# Side-chain swaps in a nanobody against a bacterial DUF2958 domain-containing protein

Target sequence: MDEIAQTPMPLLTSNQREQLLANGRQPGRDHVPVVKFFNPVGIGTWLATELDADNDTCFGLADLGFPEIGSFSLEELASLSLPFGMHIERDILFTAVYPLSAYAEAAHEAGSITTAIRILSNAARLGARRGPDAFPPLAETRNPIGTHRANAPPSSASSA

Starting nanobody (VHH) sequence: AVQLQASGGGFVQPGGSLRLSCAASGFTVRDADMNWFRQAPGKEREFVSEITARRGWYYYADSVKGRFTISRDNSKNTVYLQMNSLRAEDTATYYCAKKGRISVLTGATYYWGQGTQVTVSS

A model of the two together, with the target as the first chain:
Amino acid sequence: MDEIAQTPMPLLTSNQREQLLANGRQPGRDHVPVVKFFNPVGIGTWLATELDADNDTCFGLADLGFPEIGSFSLEELASLSLPFGMHIERDILFTAVYPLSAYAEAAHEAGSITTAIRILSNAARLGARRGPDAFPPLAETRNPIGTHRANAPPSSASSA
Amino acid sequence: AVQLQASGGGFVQPGGSLRLSCAASGFTVRDADMNWFRQAPGKEREFVSEITARRGWYYYADSVKGRFTISRDNSKNTVYLQMNSLRAEDTATYYCAKKGRISVLTGATYYWGQGTQVTVSS
């Protein structure tokens, strides 16, 4: 009786892994996020656009109370034990429609990736209803160079 | 051990230019997210600029956008901040920092270098 109890939900499908690896071979492009991870019992949201050849180092947008661009470990995400036997999960309902820079900008302004996703999903729905120019084109022309990034190093007390 | 040495500060008149250098040891700047921060007397330390690992994406605070340029020289393991059109409000101690990998538990940590003083005054 080997098996069923040994198979937690994988963080990546085979297609997602291949897309992330393909994106990782084209660094410097402003890729559309491939996958969203989240903490089901607390703070934590991640958007990944790239995976390095080590099959561990993701690049994307991370939010532990302060959204920021950077690298994070897929193995660290997969190994995290949360209360009640929970784990970091892949959001199977997530579909990105803008490049990473658009999510990063919206998350920085809103203070949260979750809110940024809601804002940009609404913008895409309005654009689809009225045509491609119904909302600002920033997301399609966003250049990684020159993007605003506010705040000093993480300090939860500075805003109170 | 991670060590960062910022240099190139000094006195400059408004409208002038300075180039700051951040020499690194204990790691390769090509593979790290490198940052500049600054702190004026009596104020909190604030973000100035970032260059990402390998990809070389650049980010700037709105207050310096168009005037400052971050760059790196991997052969010298050094990051630069070219500061043009300097203003009195740019007067601060400038710090180079290495952003660590973003931990899924604690977020990013920073390794700070010693600062270099920039004073913009007529």

Residues are numbered sequentially along each chain, not by an antibody scheme. All structures and binding outcomes were computed predictions, not measurements.

The site centred on the target strand running from Glu68 to Ser73. In the starting model, the nanobody's third binding loop, CDR3, lay along this strand and reached a helix carrying target Glu76 and Leu77. CDR2 met target Glu50 and Phe59, along with loop residues including Pro27 and Asp30. The surface thus mixed acidic groups, exposed backbone and hydrophobic patches.

Each design made one swap in the nanobody and was compared with the baseline, the best design up to that point.

## Tyr58→Phe

When Tyr58→Phe was introduced, the predicted complex was about as tight as before. In CDR2, the tyrosine had rested against target Ile145. Phenylalanine, the same ring without the hydroxyl, only grazed target Arg142 through Ile145 as the binder repositioned. The hydroxyl appeared dispensable, but the starting design remained the baseline.

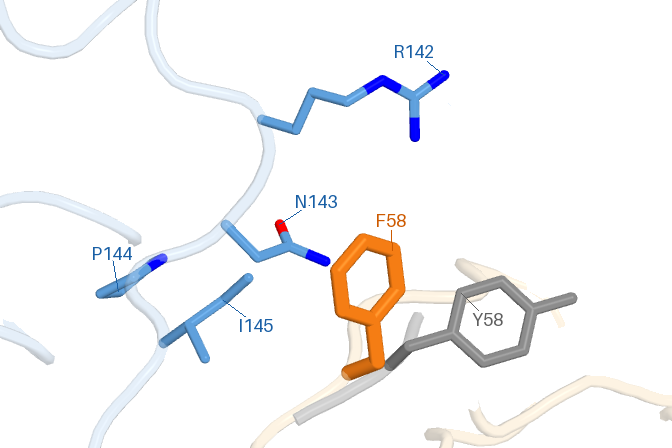
Tyr58→Phe beside target Arg142 to Ile145, with the old side chain gray, the new one orange and target residues blue. Dashes in these pictures mark polar contacts in a single prediction; only those that persist from model to model count as bonds in the text.

## Ile102→Leu

The Ile102→Leu variant was predicted to bind about as tightly as the baseline and was not kept. This CDR3 isoleucine had contacted target Ala62, Glu68 and Gly70, with a backbone-to-backbone hydrogen bond to Ser71. Leucine traded Ala62 for packing against Ser71 and preserved the hydrogen bond, suggesting that either hydrophobic shape fitted.

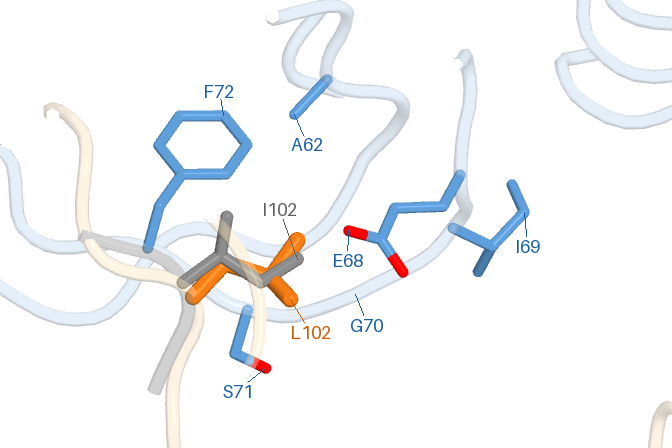
Ile102→Leu with target Ala62 and Glu68 to Phe72.

## Ser103→Thr

The modelled effect of Ser103→Thr on target engagement was negligible, and serine stayed. Its hydroxyl had linked CDR3 to target Glu76 through a hydrogen bond, whereas threonine only brushed Glu76 and Leu64. That bond may have contributed little, or the accompanying change in binding position may have offset its loss.

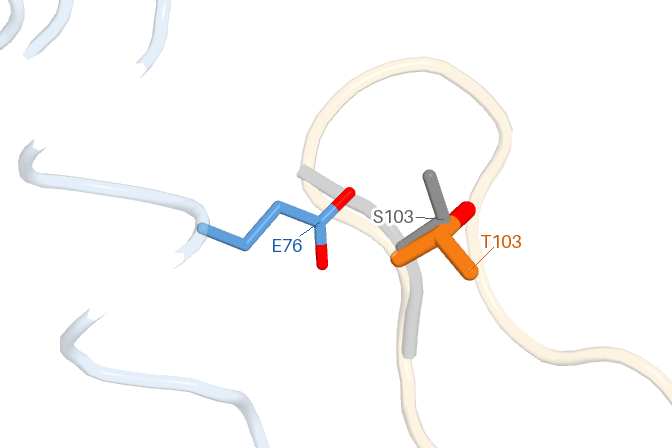
Ser103→Thr beside target Glu76.

## Arg101→Gly

Adding Arg101→Gly to the binder left expected binding about the same, so the baseline stood. The CDR3 arginine had formed a salt bridge with target Asp56, hydrogen-bonded to Thr57 and leaned on Phe72 and Ser73. Glycine, having no side chain, offered just a faint contact with target Ser71. Charged contacts often barely repay the cost of displacing water, which may explain why so much could be removed.

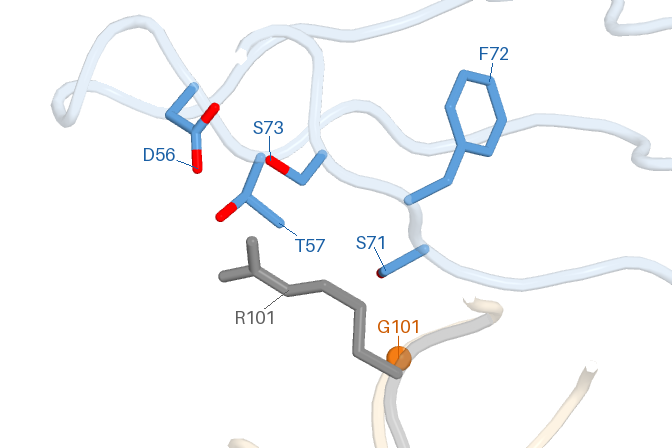
Arg101→Gly with target Asp56, Thr57 and Ser71 to Ser73.

## Ile102→Gln

With Ile102→Gln in place, the binder was predicted to bind worse, and isoleucine was retained. Glutamine hydrogen-bonded to target Glu68 and the Ile69 backbone, but the Ala62 contact and the backbone pairing with Ser71 disappeared. Leucine had also given up Ala62, without penalty, so the likelier costs were the lost pairing and the burial of a polar amide.

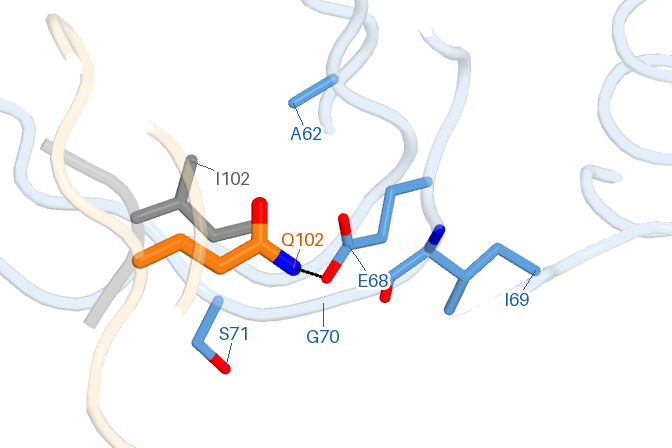
Ile102→Gln with target Ala62 and Glu68 to Ser71.

## Asp33→Phe

When Asp33→Phe was introduced, the modelled complex was tighter, and this design became the baseline. The CDR1 aspartate had scarcely reached target Gly70. Phenylalanine lay against Phe59, Ile69 and Gly70 on the target's strands, probably helping by covering a nonpolar patch and removing negative charge near an acidic surface. The binder also resettled, with its Val104 taking over from Leu105 against target Leu80.

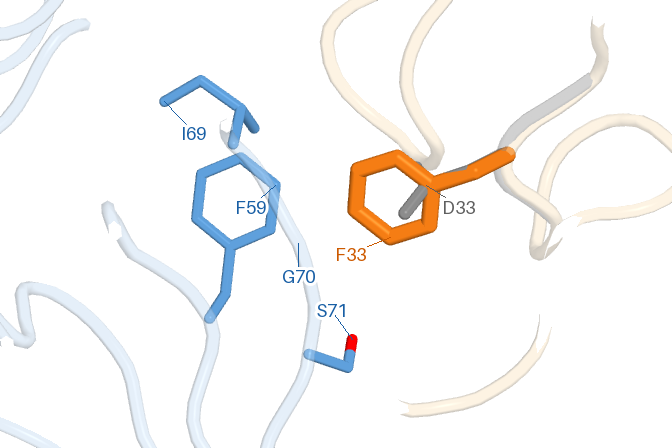
Asp33→Phe with target Phe59 and Ile69 to Ser71, the old binder laid onto the new pose.

## Val104→Ala

The Val104→Ala variant roughly matched the new baseline in predicted binding and was set aside. In CDR3, valine had touched target Trp46, Glu76, Leu77 and Leu80. The smaller alanine kept only the Trp46 contact and the hydrogen bond from its backbone to Glu76. Binder Leu105 returned to target Leu80, so a neighbour may have compensated for the missing bulk.

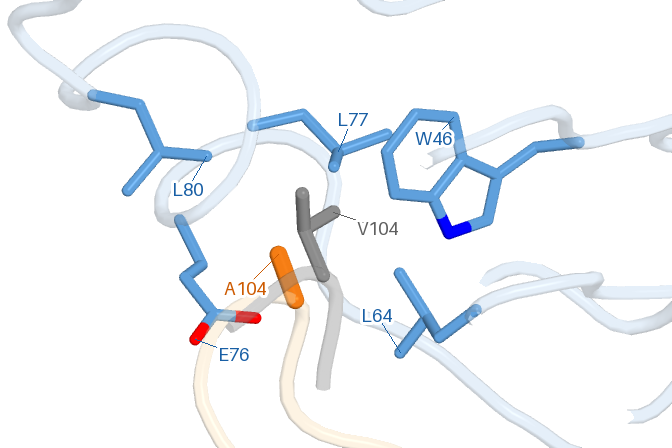
Val104→Ala with target Trp46, Leu64, Glu76, Leu77 and Leu80, the old binder laid onto the new pose.

## Ala108→Pro

The effect of Ala108→Pro was improved engagement in the model, and it joined Phe33 in the baseline. Alanine had made marginal contact with target Glu68, while proline sat firmly against it. Proline restricts backbone motion, so it may also have steadied CDR3. In the adjusted complex, binder Arg54 reached target Phe59 and binder Tyr59 reached target Arg142.

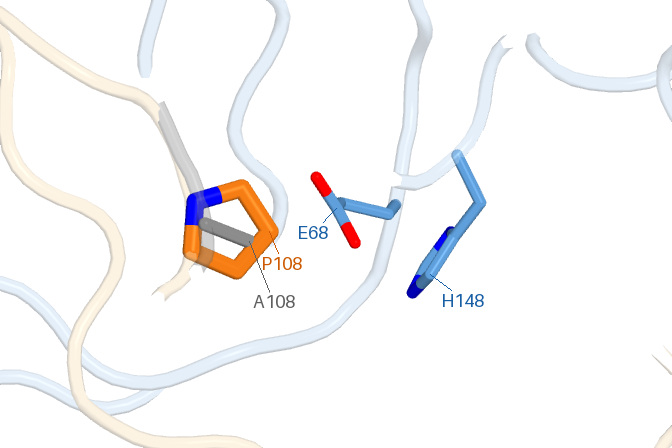
Ala108→Pro with target Glu68 and His148.

## Thr52→Met

Adding Thr52→Met made predicted binding far weaker, and the swap was dropped. The CDR2 threonine had nestled against target Ile69, but methionine found no stable partner. Nearby, binder Arg54 lost its salt bridges to target Glu50 and Asp52 and its contact with Phe59, while binder Arg55 picked up Glu50 and Phe59. The longer side chain probably did not fit and disturbed the loop.

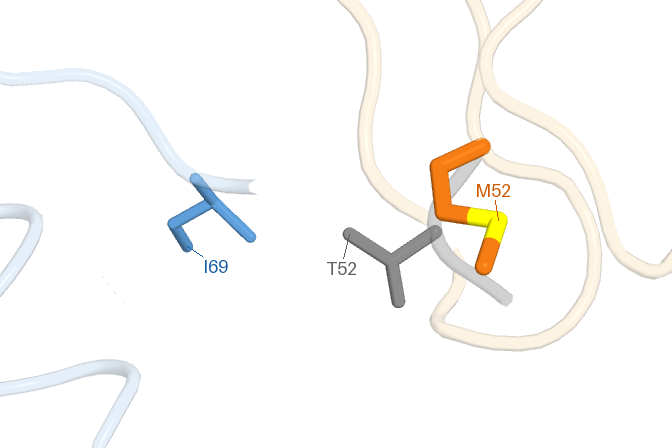
Thr52→Met beside target Ile69.

## Lys99→Trp

With Lys99→Trp in place, computed binding was far worse, so lysine stayed. From CDR3 it had formed a salt bridge with target Glu68 and a hydrogen bond to the Ile69 backbone. The tryptophan variant could not be placed reliably on the target, leaving no new contacts to interpret. Lost charge and added bulk were both plausible causes, and this swap could not separate them.

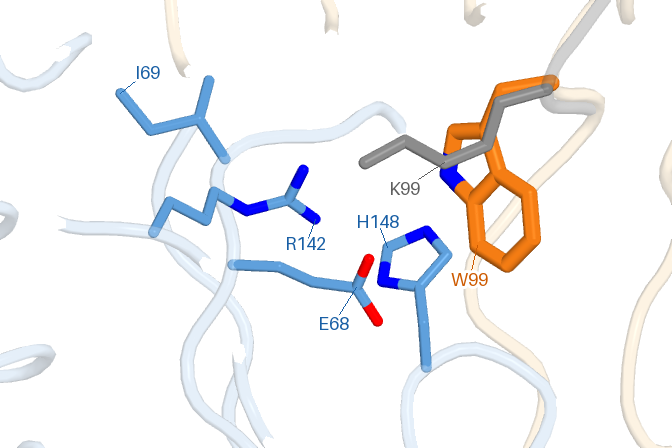
Lys99→Trp laid onto the earlier design's pose, with target Glu68, Ile69, Arg142 and His148.

## Arg101→Leu

When Arg101→Leu was introduced, predicted binding hardly differed, and the baseline was unchanged. Here the arginine had paired with target Asp54 and Asp56, hydrogen-bonded to Thr57 and touched Ser71 and Ser73. Leucine simply rested on target Ser71 and Phe72. As with glycine, the salt bridges seemed to bring little net benefit.

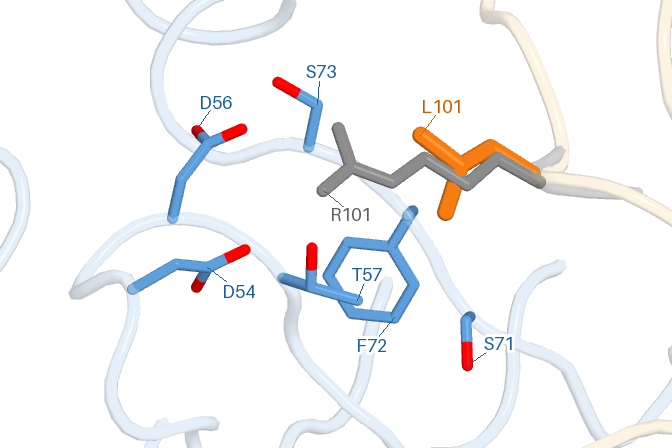
Arg101→Leu with target Asp54, Asp56, Thr57 and Ser71 to Ser73.

## Arg101→Val

The Arg101→Val variant was computed to bind about as tightly as the baseline and was not adopted. Valine likewise exchanged arginine's polar links for contact with target Ser71 and Phe72. Glycine, leucine and valine had all been tolerated, suggesting that this position asked little of its side chain.

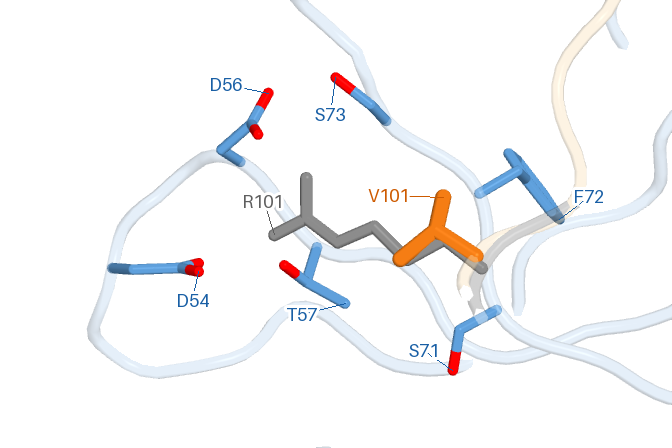
Arg101→Val with target Asp54, Asp56, Thr57 and Ser71 to Ser73.

## Tyr58→Thr

The predicted effect of Tyr58→Thr was reduced engagement, and tyrosine was retained. In this baseline it only skimmed target Leu138 and Ala139, and threonine had no lasting contact, so direct contacts did not explain the result. Elsewhere, binder Arg54, Trp57 and Tyr59 lost touch with target Phe59, Ile69 and His108, respectively. Since phenylalanine had been tolerated in the starting design, an aromatic ring here may have supported the shape of CDR2.

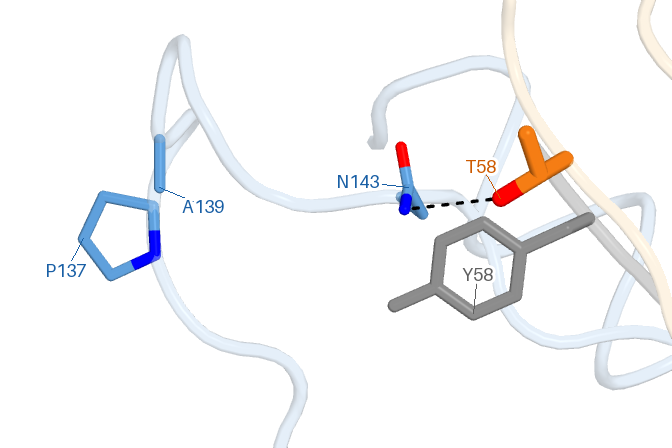
Tyr58→Thr with target Pro137, Ala139 and Asn143.

## Arg54→Val

Adding Arg54→Val weakened expected binding, so the baseline held. This CDR2 arginine had formed salt bridges with target Glu50 and Asp52 while lying against Pro27 and Phe59. Valine kept only Pro27. Binder Arg55 moved in on target Glu50 and Phe59 but did not replace the Asp52 bridge, suggesting that the acidic pair was less well matched.

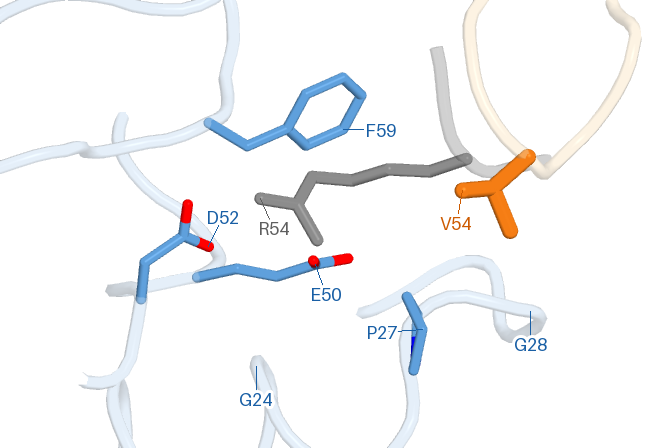
Arg54→Val with target residues including Pro27, Glu50, Asp52 and Phe59.

## Arg54→Lys

With Arg54→Lys in place, the binder was predicted to bind about equally well, and arginine stayed. Lysine reproduced the salt bridges to target Glu50 and Asp52 and the contacts with Pro27 and Phe59. A positive charge on a long, flexible chain appeared sufficient, without arginine's particular guanidinium group.

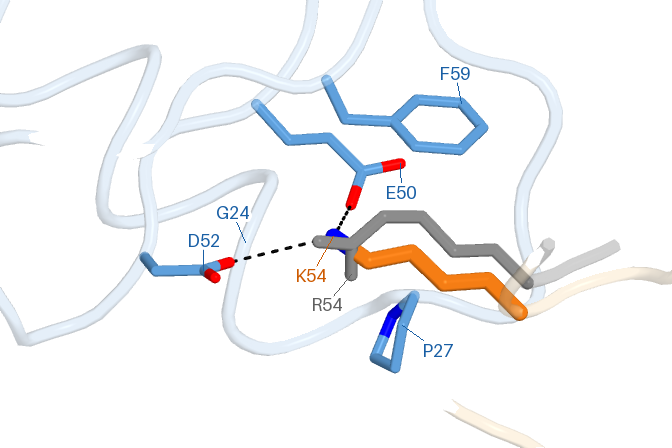
Arg54→Lys with target Gly24, Pro27, Glu50, Asp52 and Phe59.

## Arg54→Tyr

When Arg54→Tyr was introduced, the computed complex was weaker, and the swap was discarded. Like valine, tyrosine retained only target Pro27, leaving Glu50 and Phe59 to binder Arg55. Small and large neutral residues had both fallen short where lysine had not, which pointed to charge more than size.

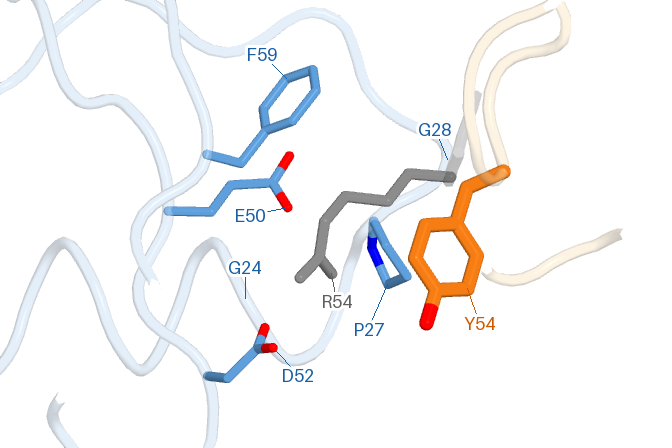
Arg54→Tyr with target residues including Pro27, Glu50, Asp52 and Phe59.

## Arg55→Lys

The Arg55→Lys variant was predicted to bind more tightly than the baseline and replaced it. Arg55 had bridged to target Glu50 in the starting design, but in this baseline it merely lay against Asp30. Lysine hydrogen-bonded to the backbone of target Pro27 and Arg29, paired with Glu50 and contacted Phe59. Its CDR2 neighbour Arg54 gave up Phe59 yet kept its own salt bridges. The more compact charged tip may have allowed both residues to engage the acidic patch together.

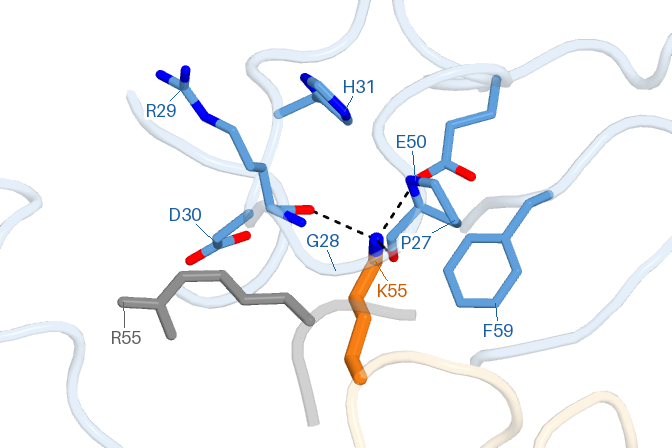
Arg55→Lys with target Pro27 to His31, Glu50 and Phe59.

## The resulting design and the target's preferences

The best design combined Asp33→Phe, Ala108→Pro and Arg55→Lys. Its predicted binding was far better than that of the start, and its interface was modelled with confidence.

Final sequence: AVQLQASGGGFVQPGGSLRLSCAASGFTVRDAFMNWFRQAPGKEREFVSEITARKGWYYYADSVKGRFTISRDNSKNTVYLQMNSLRAEDTATYYCAKKGRISVLTGPTYYWGQGTQVTVSS

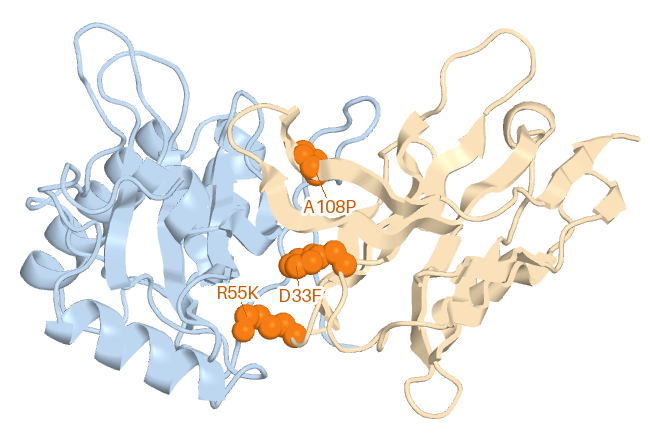
The whole final complex, with the target pale blue, the binder pale orange and the side chains that differ from the start as orange spheres.

Along the target's central strand, the predictions favored hydrophobic cover beside a well-placed charge. That meant phenylalanine at binder position 33 over target Phe59 and Ile69, isoleucine or leucine at 102 with its backbone paired to target Ser71, and lysine at 99 and proline at 108 against target Glu68.

Around target Glu50 and Asp52, they favored long, positive side chains in CDR2: arginine or lysine at 54 and lysine at 55. A compact threonine at 52 and an aromatic ring at 58 appeared to support that loop. Binder Trp57 and Tyr59 also contacted the target, but neither was varied. Positions 101, 103 and 104 tolerated the swaps tried, despite their visible contacts.

The predictions argued against a neutral residue at binder position 54, methionine at 52, threonine at 58, tryptophan at 99 and glutamine at 102. The largest predicted losses came from the bulkier replacements at 52 and 99, both next to target Ile69.